The target is the copper homeostasis protein CutC homolog from Flavobacteriales.

Target sequence: MILKEVCVDNLNDAINAYKCGANRIEFCSNLDQDGLTPKIDELLTLSKTIDIPIRCMLRPHSNSFKYDEDDLKKIEDTINFCKKIKIDGVVFGSLDDENEIDFDILKYMSKISKPLKLIFHKAIDFTPVFSKSFKSLIDSKLVDGVLTTGGKEKAIDNLELLSKISSTIPKDFEFIACGNITYENYDYIHSIIKSKFYHGKKIIKF

Starting minibinder sequence: LNLYSTSPEAEEALRLRLLEALRERYGMSPDAEEAFDERFEIIRRFFRKTGDRARYRRALASLFPDRGFEEWWEANQ

Backbone model:
């Protein structure tokens, strides 16, 4: 019933997390930069190796969440590859010069990502007013879910807000709680937030 | 037809000519036309902001398969 998503940046860790009971893999590169787009050959290999859902990070660089035309081309190419190999979904986020959600780009990404699941990532936590951004994202119907700390660094520092979000979220929307959620603190965090979806590098022991 | 003008009239004229070219040469589903409209607006937004003609031209070319844009543009000078 509760989905634990493990984020990893290499094949060995992805396979180990799978063997140790991960319910879903978010596949990245460079977790030392909070996760970038993975290598395409590794994504393909993973998709042939494990039988749980795979989500692919769409983040060509870590300089900002403001993308230019060259960045968008890389993202488009990765989306097309993900559709070809039929993984579960992709993870994306883009902000404008005012750090608001760039809905023009998101609208385009929503159209070209179909039928993949589309998750808006932790870029939402960098918006000026989290609750405004979160409501706008839900109302837009452009994404299938959100990966968030609720606007803080760690989930444990934001339990009240995350619990409120969890209790009011639409049934068909993935509210994925994250922010230093580990196998050690999961039980406590879940006892309060009661989300269906959790995400972490160490959310399971592997 | 002015590729680089940012007037609303020139932008709309360019949009219609590109869409016509795509329809005629490759066909267009309703979903593909919507994606084109969204991508074209993003391309124009970036060009209005930066003035970067090289990136802009590459972005327009990406709307066409292969070398279709440059071939079409040359033929329609």
């Amino acid at each position: 019933m509760i989905l634990k998503e493990v984020c990893v940046d290499n094949l060995n860790d992805a396979i180990n997390a799978y063997k140790c009971g991960a319910n879903r893999i978010e596949f990245c590169s460079n977790l030392d930069q909070d996760g970038l787009t993975p290598k395409i050959d590794e994504l393909l290999t993973l998709s042939k190796t494990i039988d749980i859902p795979i989500r692919c990070m769409l983040r060509p660089h870590s300089n900002s969440f403001k993308y230019d035309e060259d960045d968008l081309k890389k993202i488009e190419d990765t989306i097309n590859f993900c559709k070809k190999i039929k993984i579960d979904g992709v993870v994306f986020g883009s902000l404008d010069d005012e750090n608001e959600i760039d809905f023009d780009i998101l609208k385009y990404m929503s159209k070209i990502s179909k039928p993949l699941k589309l998750i808006f990532h932790k870029a939402i936590d960098f918006t000026p007013v989290f609750s405004k951004s979160f409501k706008s994202l839900i109302d837009s119907k452009l994404v299938d879910g959100v990966l968030t700390t609720g606007g803080k660094e760690k989930a444990i520092d934001n339990l009240e807000l995350l619990s409120k979000i969890s209790s009011t979220i639409p049934k068909d929307f993935e509210f994925i709680a994250c922010g230093n959620i580990t196998y050690e603190n999961y039980d406590y965090i879940h006892s309060i937030i009661k989300s269906k979806f959790y995400h972490g590098k160490k959310i399971i022991k592997f | 037809l002015n590729l680089y003008s940012t007037s609303p009239e020139a932008e709309e004229a360019l949009r219609l000519r590109l869409l016509e070219a795509l329809r005629e040469r490759y066909g267009m589903s309703p979903d593909a036309e919507e994606a084109f409209d969204e991508r074209f607006e993003i391309i124009r937004r970036f060009f209005r902001k930066t003035g970067d003609r090289a990136r802009y031209r590459r972005a327009l070319a990406s709307l066409f398969p292969d070398r279709g844009f440059e071939e079409w543009w040359e033929a329609n000078q």

Every structure and binding outcome described here is predicted by computation rather than measured.

## Trial 1: Positions 42 and 46

Mutating the binder's Ile42 to Val and Phe46 to Tyr is predicted to be very harmful relative to the starting design, our initial baseline. Both lie in helix 2, where Ile42 rests against target Ile105 and Tyr108, and Phe46 against target Asp68, Glu69 and Leu72. Valine may underfill its site, or the added hydroxyl may be costly to bury, but the variant has no reliable docking position from which to judge.

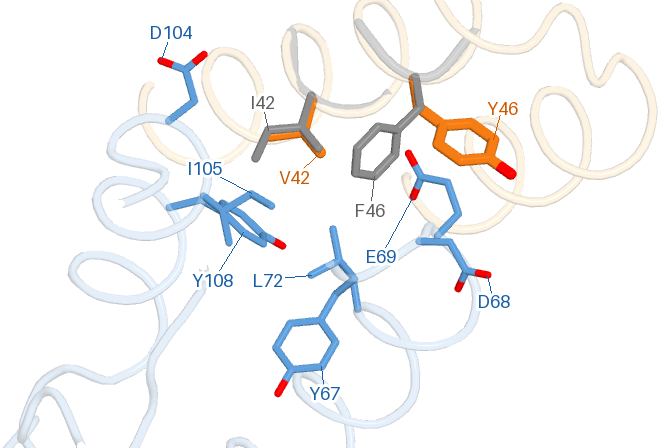
Ile42 to Val and Phe46 to Tyr, overlaid on the baseline pose near target Glu69, Leu72, Ile105 and Tyr108, with old side chains gray, new ones orange and target residues blue. Here and below, any dashes link polar atoms that lie close in one sampled model; the text goes by what most predictions agree on, which may be fewer bonds.

## Trial 2: Position 43

Ile43 to His is predicted to be very harmful, so the baseline stands. This helix 2 isoleucine only grazes target Glu69, yet with histidine the binder cannot be placed confidently. So slight a contact does not explain the loss.

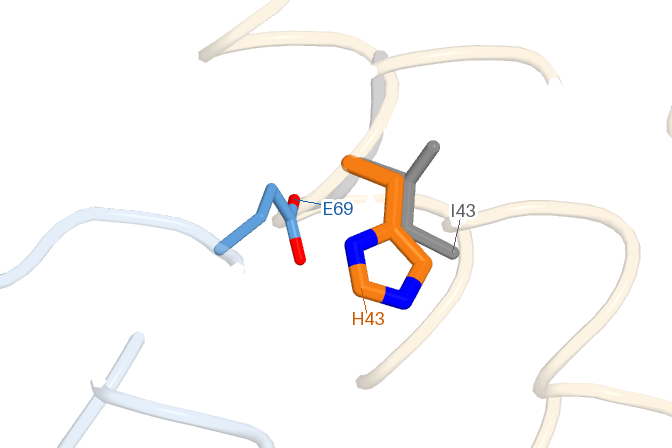
Ile43 to His, overlaid on the baseline pose beside target Glu69.

## Trial 3: Positions 45, 58 and 59

Together, Arg45 to Leu, Arg58 to Met and Ala59 to Leu are predicted to be severely harmful. In the baseline, Arg45 of helix 2 forms salt bridges with target Asp102 and Asp104. On helix 3, Arg58 pairs with target Asp70 and Ala59 lies against target Glu69. No convincing complex remains, perhaps because nonpolar side chains cannot balance these acids.

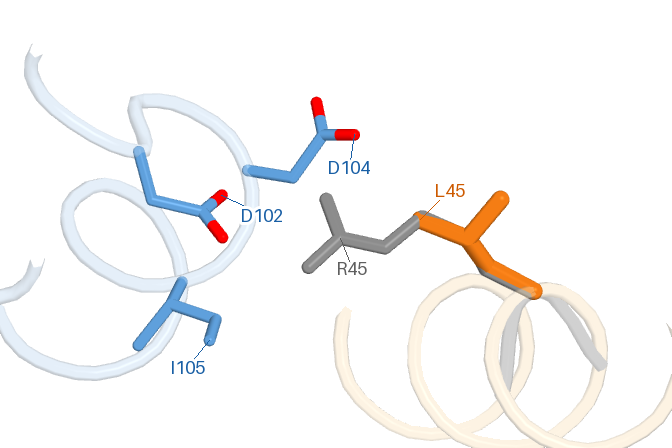
Arg45 to Leu, overlaid on the baseline pose near target Asp102 and Asp104.

## Trial 4: Positions 35 and 49

Ala35 to Gly with Lys49 to Gln, both in helix 2, is predicted to be harmless but brings no gain and is not kept. Glycine, like alanine, brushes target Tyr108 and Lys111. The salt bridge from Lys49 to target Asp97 disappears, as does that from binder Glu34 to target Lys111, suggesting that neither is essential.

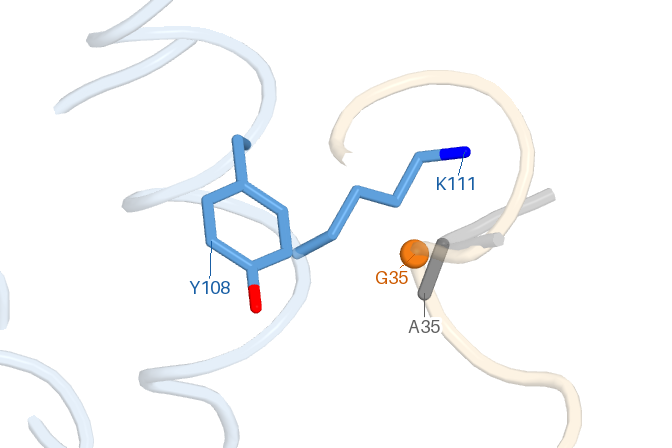
Ala35 to Gly beside target Tyr108 and Lys111.

## Trial 5: Positions 35, 46 and 49

Combining Ala35 to His, Phe46 to Met and Lys49 to Arg is predicted to be very harmful. Arginine preserves the charge facing target Asp97 and methionine remains nonpolar, while histidine adds bulk near target Tyr108 and Lys111. The modelled complex is too uncertain to show what fails.

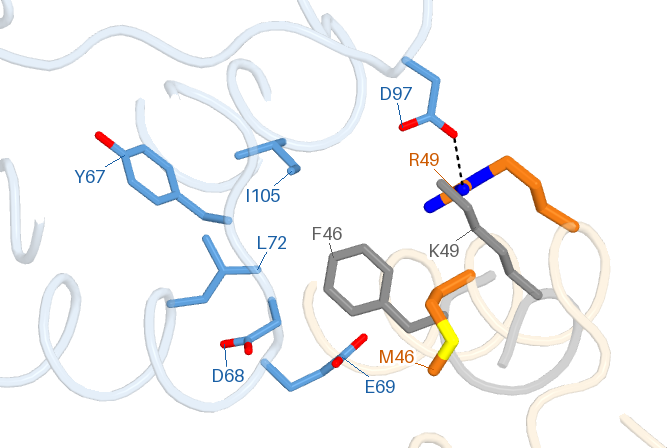
Phe46 to Met and Lys49 to Arg near target Asp68, Glu69, Leu72 and Asp97.

## Trial 6: Position 45

On its own, Arg45 to Ser is predicted to be severely harmful. Serine is short and uncharged, so it cannot replace the salt bridges to target Asp102 and Asp104. The binder loses its defined placement, suggesting that this arginine is an anchor.

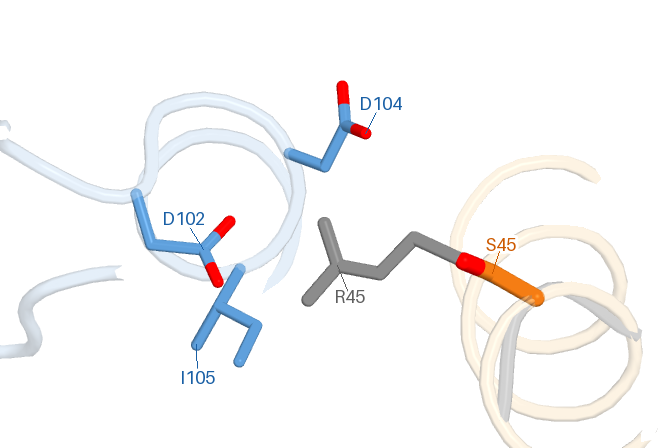
Arg45 to Ser, overlaid on the baseline pose near target Asp102 and Asp104.

## Trial 7: Position 41

Glu41 to Leu is predicted to be helpful. The glutamate, in helix 2, has no consistent target contact, whereas leucine settles against target Asp104. The gain may reflect both added packing and the removal of a negative charge near an acidic patch. This variant becomes the baseline.

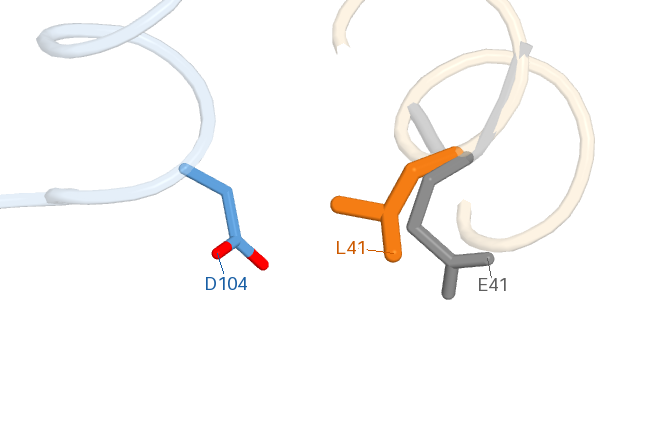
Glu41 to Leu beside target Asp104.

## Trial 8: Position 46

Taken alone, Phe46 to Met is predicted to be harmless. Methionine meets target Asp68, Glu69 and Leu72 just as phenylalanine does, so the site appears to need nonpolar bulk but not necessarily a ring. With no clear gain, the baseline retains Phe46.

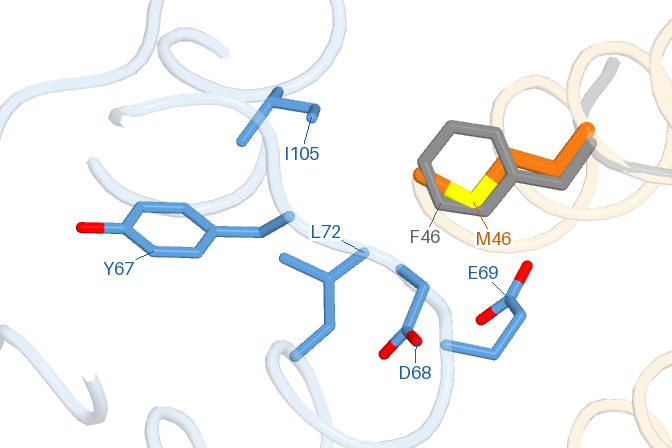
Phe46 to Met among target Asp68, Glu69 and Leu72.

## Trial 9: Positions 42, 43 and 45

Ile42 to Met, Ile43 to Asn and Arg45 to Tyr are jointly predicted to be very harmful. They replace the branched side chain lying against target Asp104, Ile105 and Tyr108, make its neighbor polar, and remove the arginine's salt bridges. Any of these could explain why no dependable complex emerges.

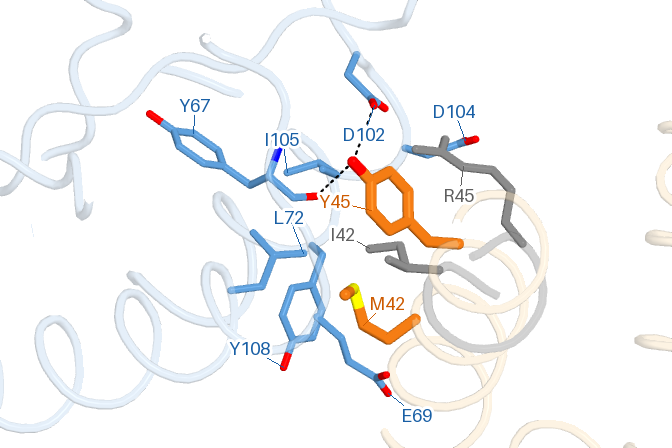
Ile42 to Met and Arg45 to Tyr near target Asp102, Asp104, Ile105 and Tyr108.

## Trial 10: Positions 35 and 62

Pairing Ala35 to Phe with Ser62 to Trp is predicted to be harmful. The original residues hardly reach the target. Phe35 now presses on target Lys111, and Trp62, in helix 3, on target Glu69, Asp70 and Lys73. The added contact does not pay, possibly because the rings shield charged groups from water.

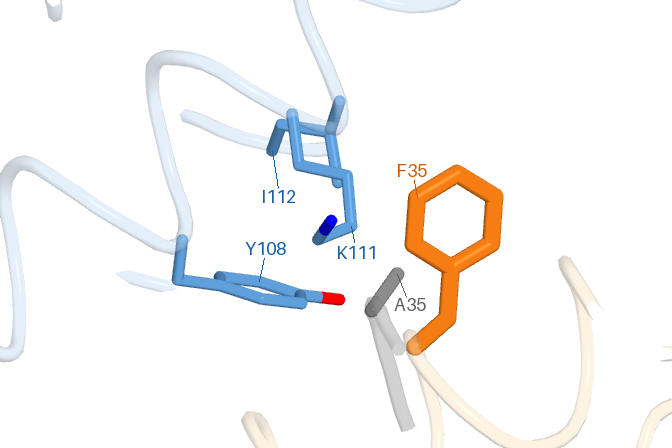
Ala35 to Phe near target Tyr108, Lys111 and Ile112.

## Trial 11: Positions 13 and 46

Ala13 to Glu with Phe46 to Met is predicted to be harmless, leaving the baseline unchanged. Position 13, in helix 1, makes no lasting target contact with either side chain, and methionine again preserves the packing against target Asp68, Glu69 and Leu72.

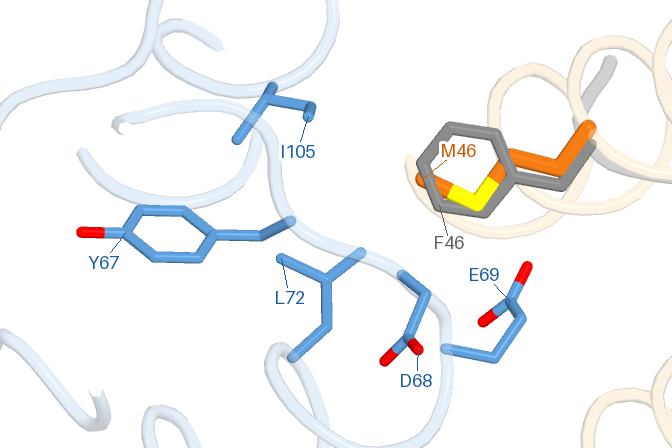
Phe46 to Met beside target Asp68, Glu69 and Leu72.

## Trial 12: Positions 38, 41 and 43

The set Glu38 to Gly, Leu41 to Phe and Ile43 to Lys is predicted to be severely harmful. Glycine removes a side chain that rests on target Lys107 and Tyr108, and may loosen helix 2. Phenylalanine could crowd target Asp104, and Ile43 has already appeared sensitive. The variant docks unreliably, and these causes cannot be separated.

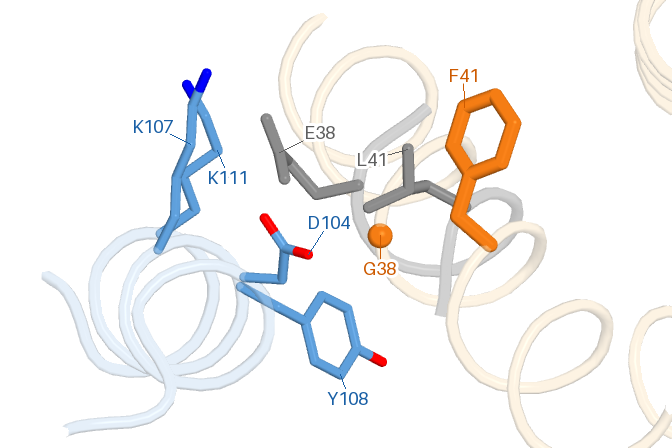
Glu38 to Gly and Leu41 to Phe near target Asp104, Lys107 and Tyr108.

## Trial 13: Position 45

Arg45 to Tyr, now by itself, is predicted to be very harmful. Tyrosine is large and can donate a hydrogen bond, yet it yields no well-defined complex. Target Asp102 and Asp104 seem to require a positive partner.

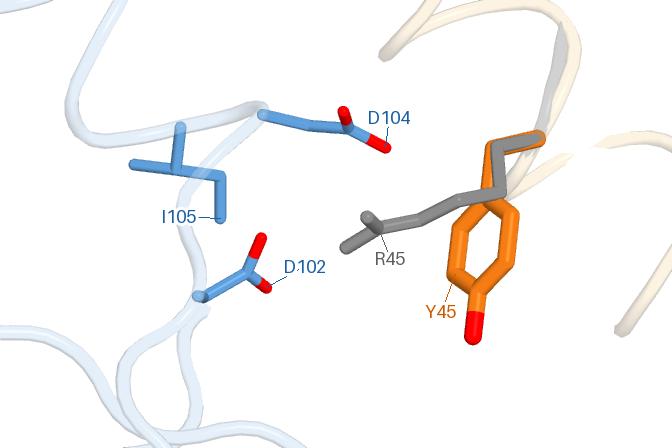
Arg45 to Tyr, overlaid on the baseline pose near target Asp102 and Asp104.

## Trial 14: Positions 35 and 59

Changing Ala35 to Tyr and Ala59 to Asn is predicted to be very harmful. Tyr35 lies against target Tyr108, Lys111 and Ile112, which alanine only skims, and Asn59 exchanges packing against target Glu69 for a hydrogen bond. However, binder Arg39 loses its salt bridges to target Glu69 and Glu76, and binder Glu34 its packing against target Lys111. These losses may outweigh the new contacts.

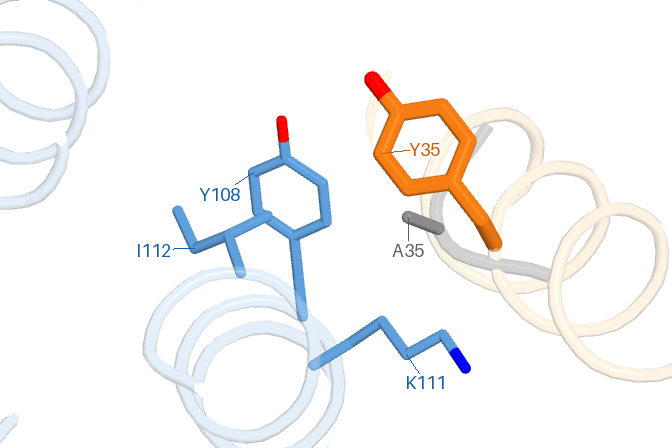
Ala35 to Tyr beside target Tyr108, Lys111 and Ile112.

## Trial 15: Positions 38, 46 and 64

Together, Glu38 to Leu, Phe46 to Met and Phe64 to Tyr are predicted to be very helpful. Leu38 retains the glutamate's packing against target Lys107 and Tyr108 and also reaches Lys111. Met46 keeps the phenylalanine's contacts, while position 64, in a loop, has no stable target contact before or after. Leucine plausibly suits the target's tyrosine ring and the hydrocarbon stems of its lysines, but no variant isolates its effect. All three mutations enter the baseline.

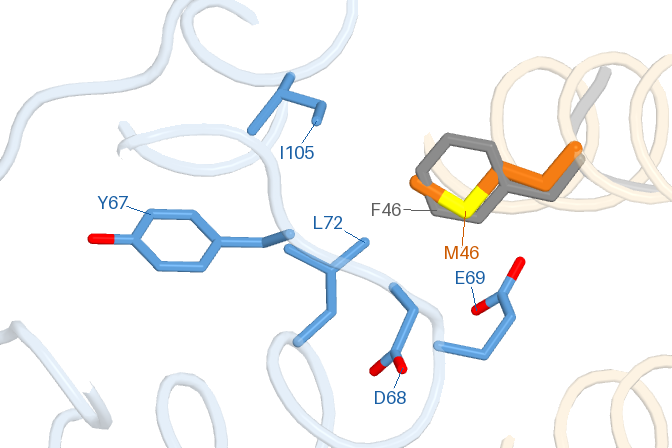
Phe46 to Met near target Asp68, Glu69 and Leu72.

## Trial 16: Positions 55 and 59

Arg55 to Gln with Ala59 to Gly, both in helix 3, is predicted to be helpful. The arginine's salt bridges to target Asp68 and Asp70 become hydrogen bonds. Gln55 also nestles against target Asp68 and Glu69 and hydrogen-bonds to the Glu69 backbone. Gly59 retains only a light touch on that glutamate, while binder Arg39 and Arg58 gain packing against target Leu72 and Asp70, respectively. The smaller residues may jointly allow a closer fit, and both are carried forward.

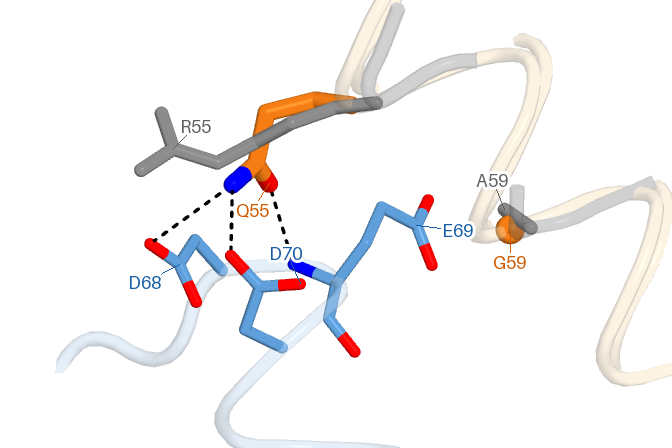
Arg55 to Gln and Ala59 to Gly beside target Asp68, Glu69 and Asp70.

## Trial 17: Positions 55 and 62

Mutating Gln55 to Arg and Ser62 to Glu is predicted to be harmful. Arginine restores the salt bridges to target Asp68 and Asp70, and Glu62 pairs with target Lys73, which serine scarcely reaches. Yet the hydrogen bond to the target's Glu69 backbone is lost, along with the packing of binder Arg58 against target Asp70. Close fit may matter more here than extra charge pairs.

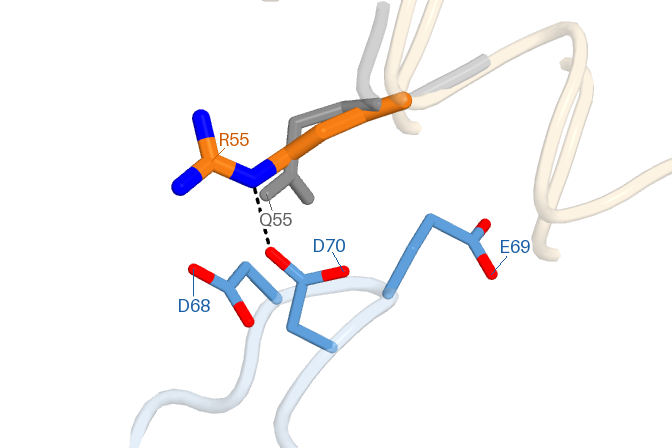
Gln55 to Arg beside target Asp68, Glu69 and Asp70.

## Trial 18: Position 45

Arg45 to Val is predicted to be severely harmful. Valine offers neither reach nor charge to target Asp102 and Asp104, which probably explains why the binder again lacks a credible placement. The baseline stands.

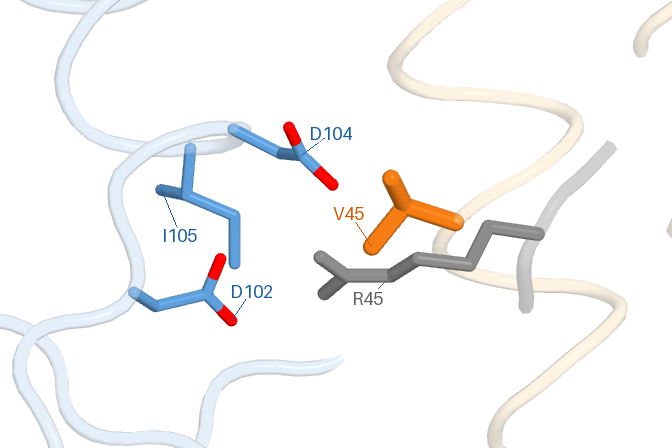
Arg45 to Val, overlaid on the baseline pose near target Asp102 and Asp104.

## The resulting design

The best design is that of trial 16, which is predicted to bind far better than the start. It carries Glu38 to Leu, Glu41 to Leu, Phe46 to Met, Arg55 to Gln, Ala59 to Gly and Phe64 to Tyr.

Final sequence: LNLYSTSPEAEEALRLRLLEALRERYGMSPDAEEAFDLRFLIIRRMFRKTGDRAQYRRGLASLYPDRGFEEWWEANQ

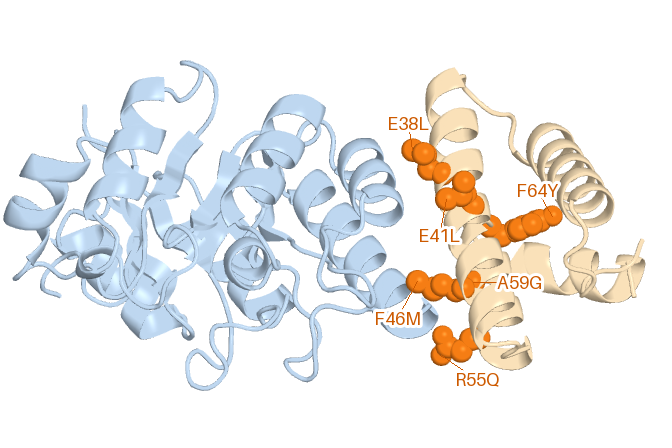
The whole final complex, with the target pale blue, the binder pale orange and side chains that differ from the start as orange spheres.

## What this target wants

The predictions favor a nonpolar face on binder helix 2: Leu38, Leu41 and Ile42 against the target helix spanning Asp104 to Lys111, and Met or Phe at 46 near target Leu72. Beside this face, they favor Arg45 bridging target Asp102 and Asp104. Along target Asp68 to Asp70, they favor the binder's hydrogen-bonding Gln55 together with a small Gly59, while Arg39 and Arg58 supply salt bridges. The charge pairs made by binder Glu34 and Lys49 appear dispensable.

Above all, the predictions argue against a neutral residue at binder position 45. They also disfavor replacing Ile43 with a polar residue, altering Ile42, or enlarging positions 35, 59 and 62, although of these only Ile43 to His is tested alone. Extra contacts are not favored for their own sake, especially where they displace existing ones.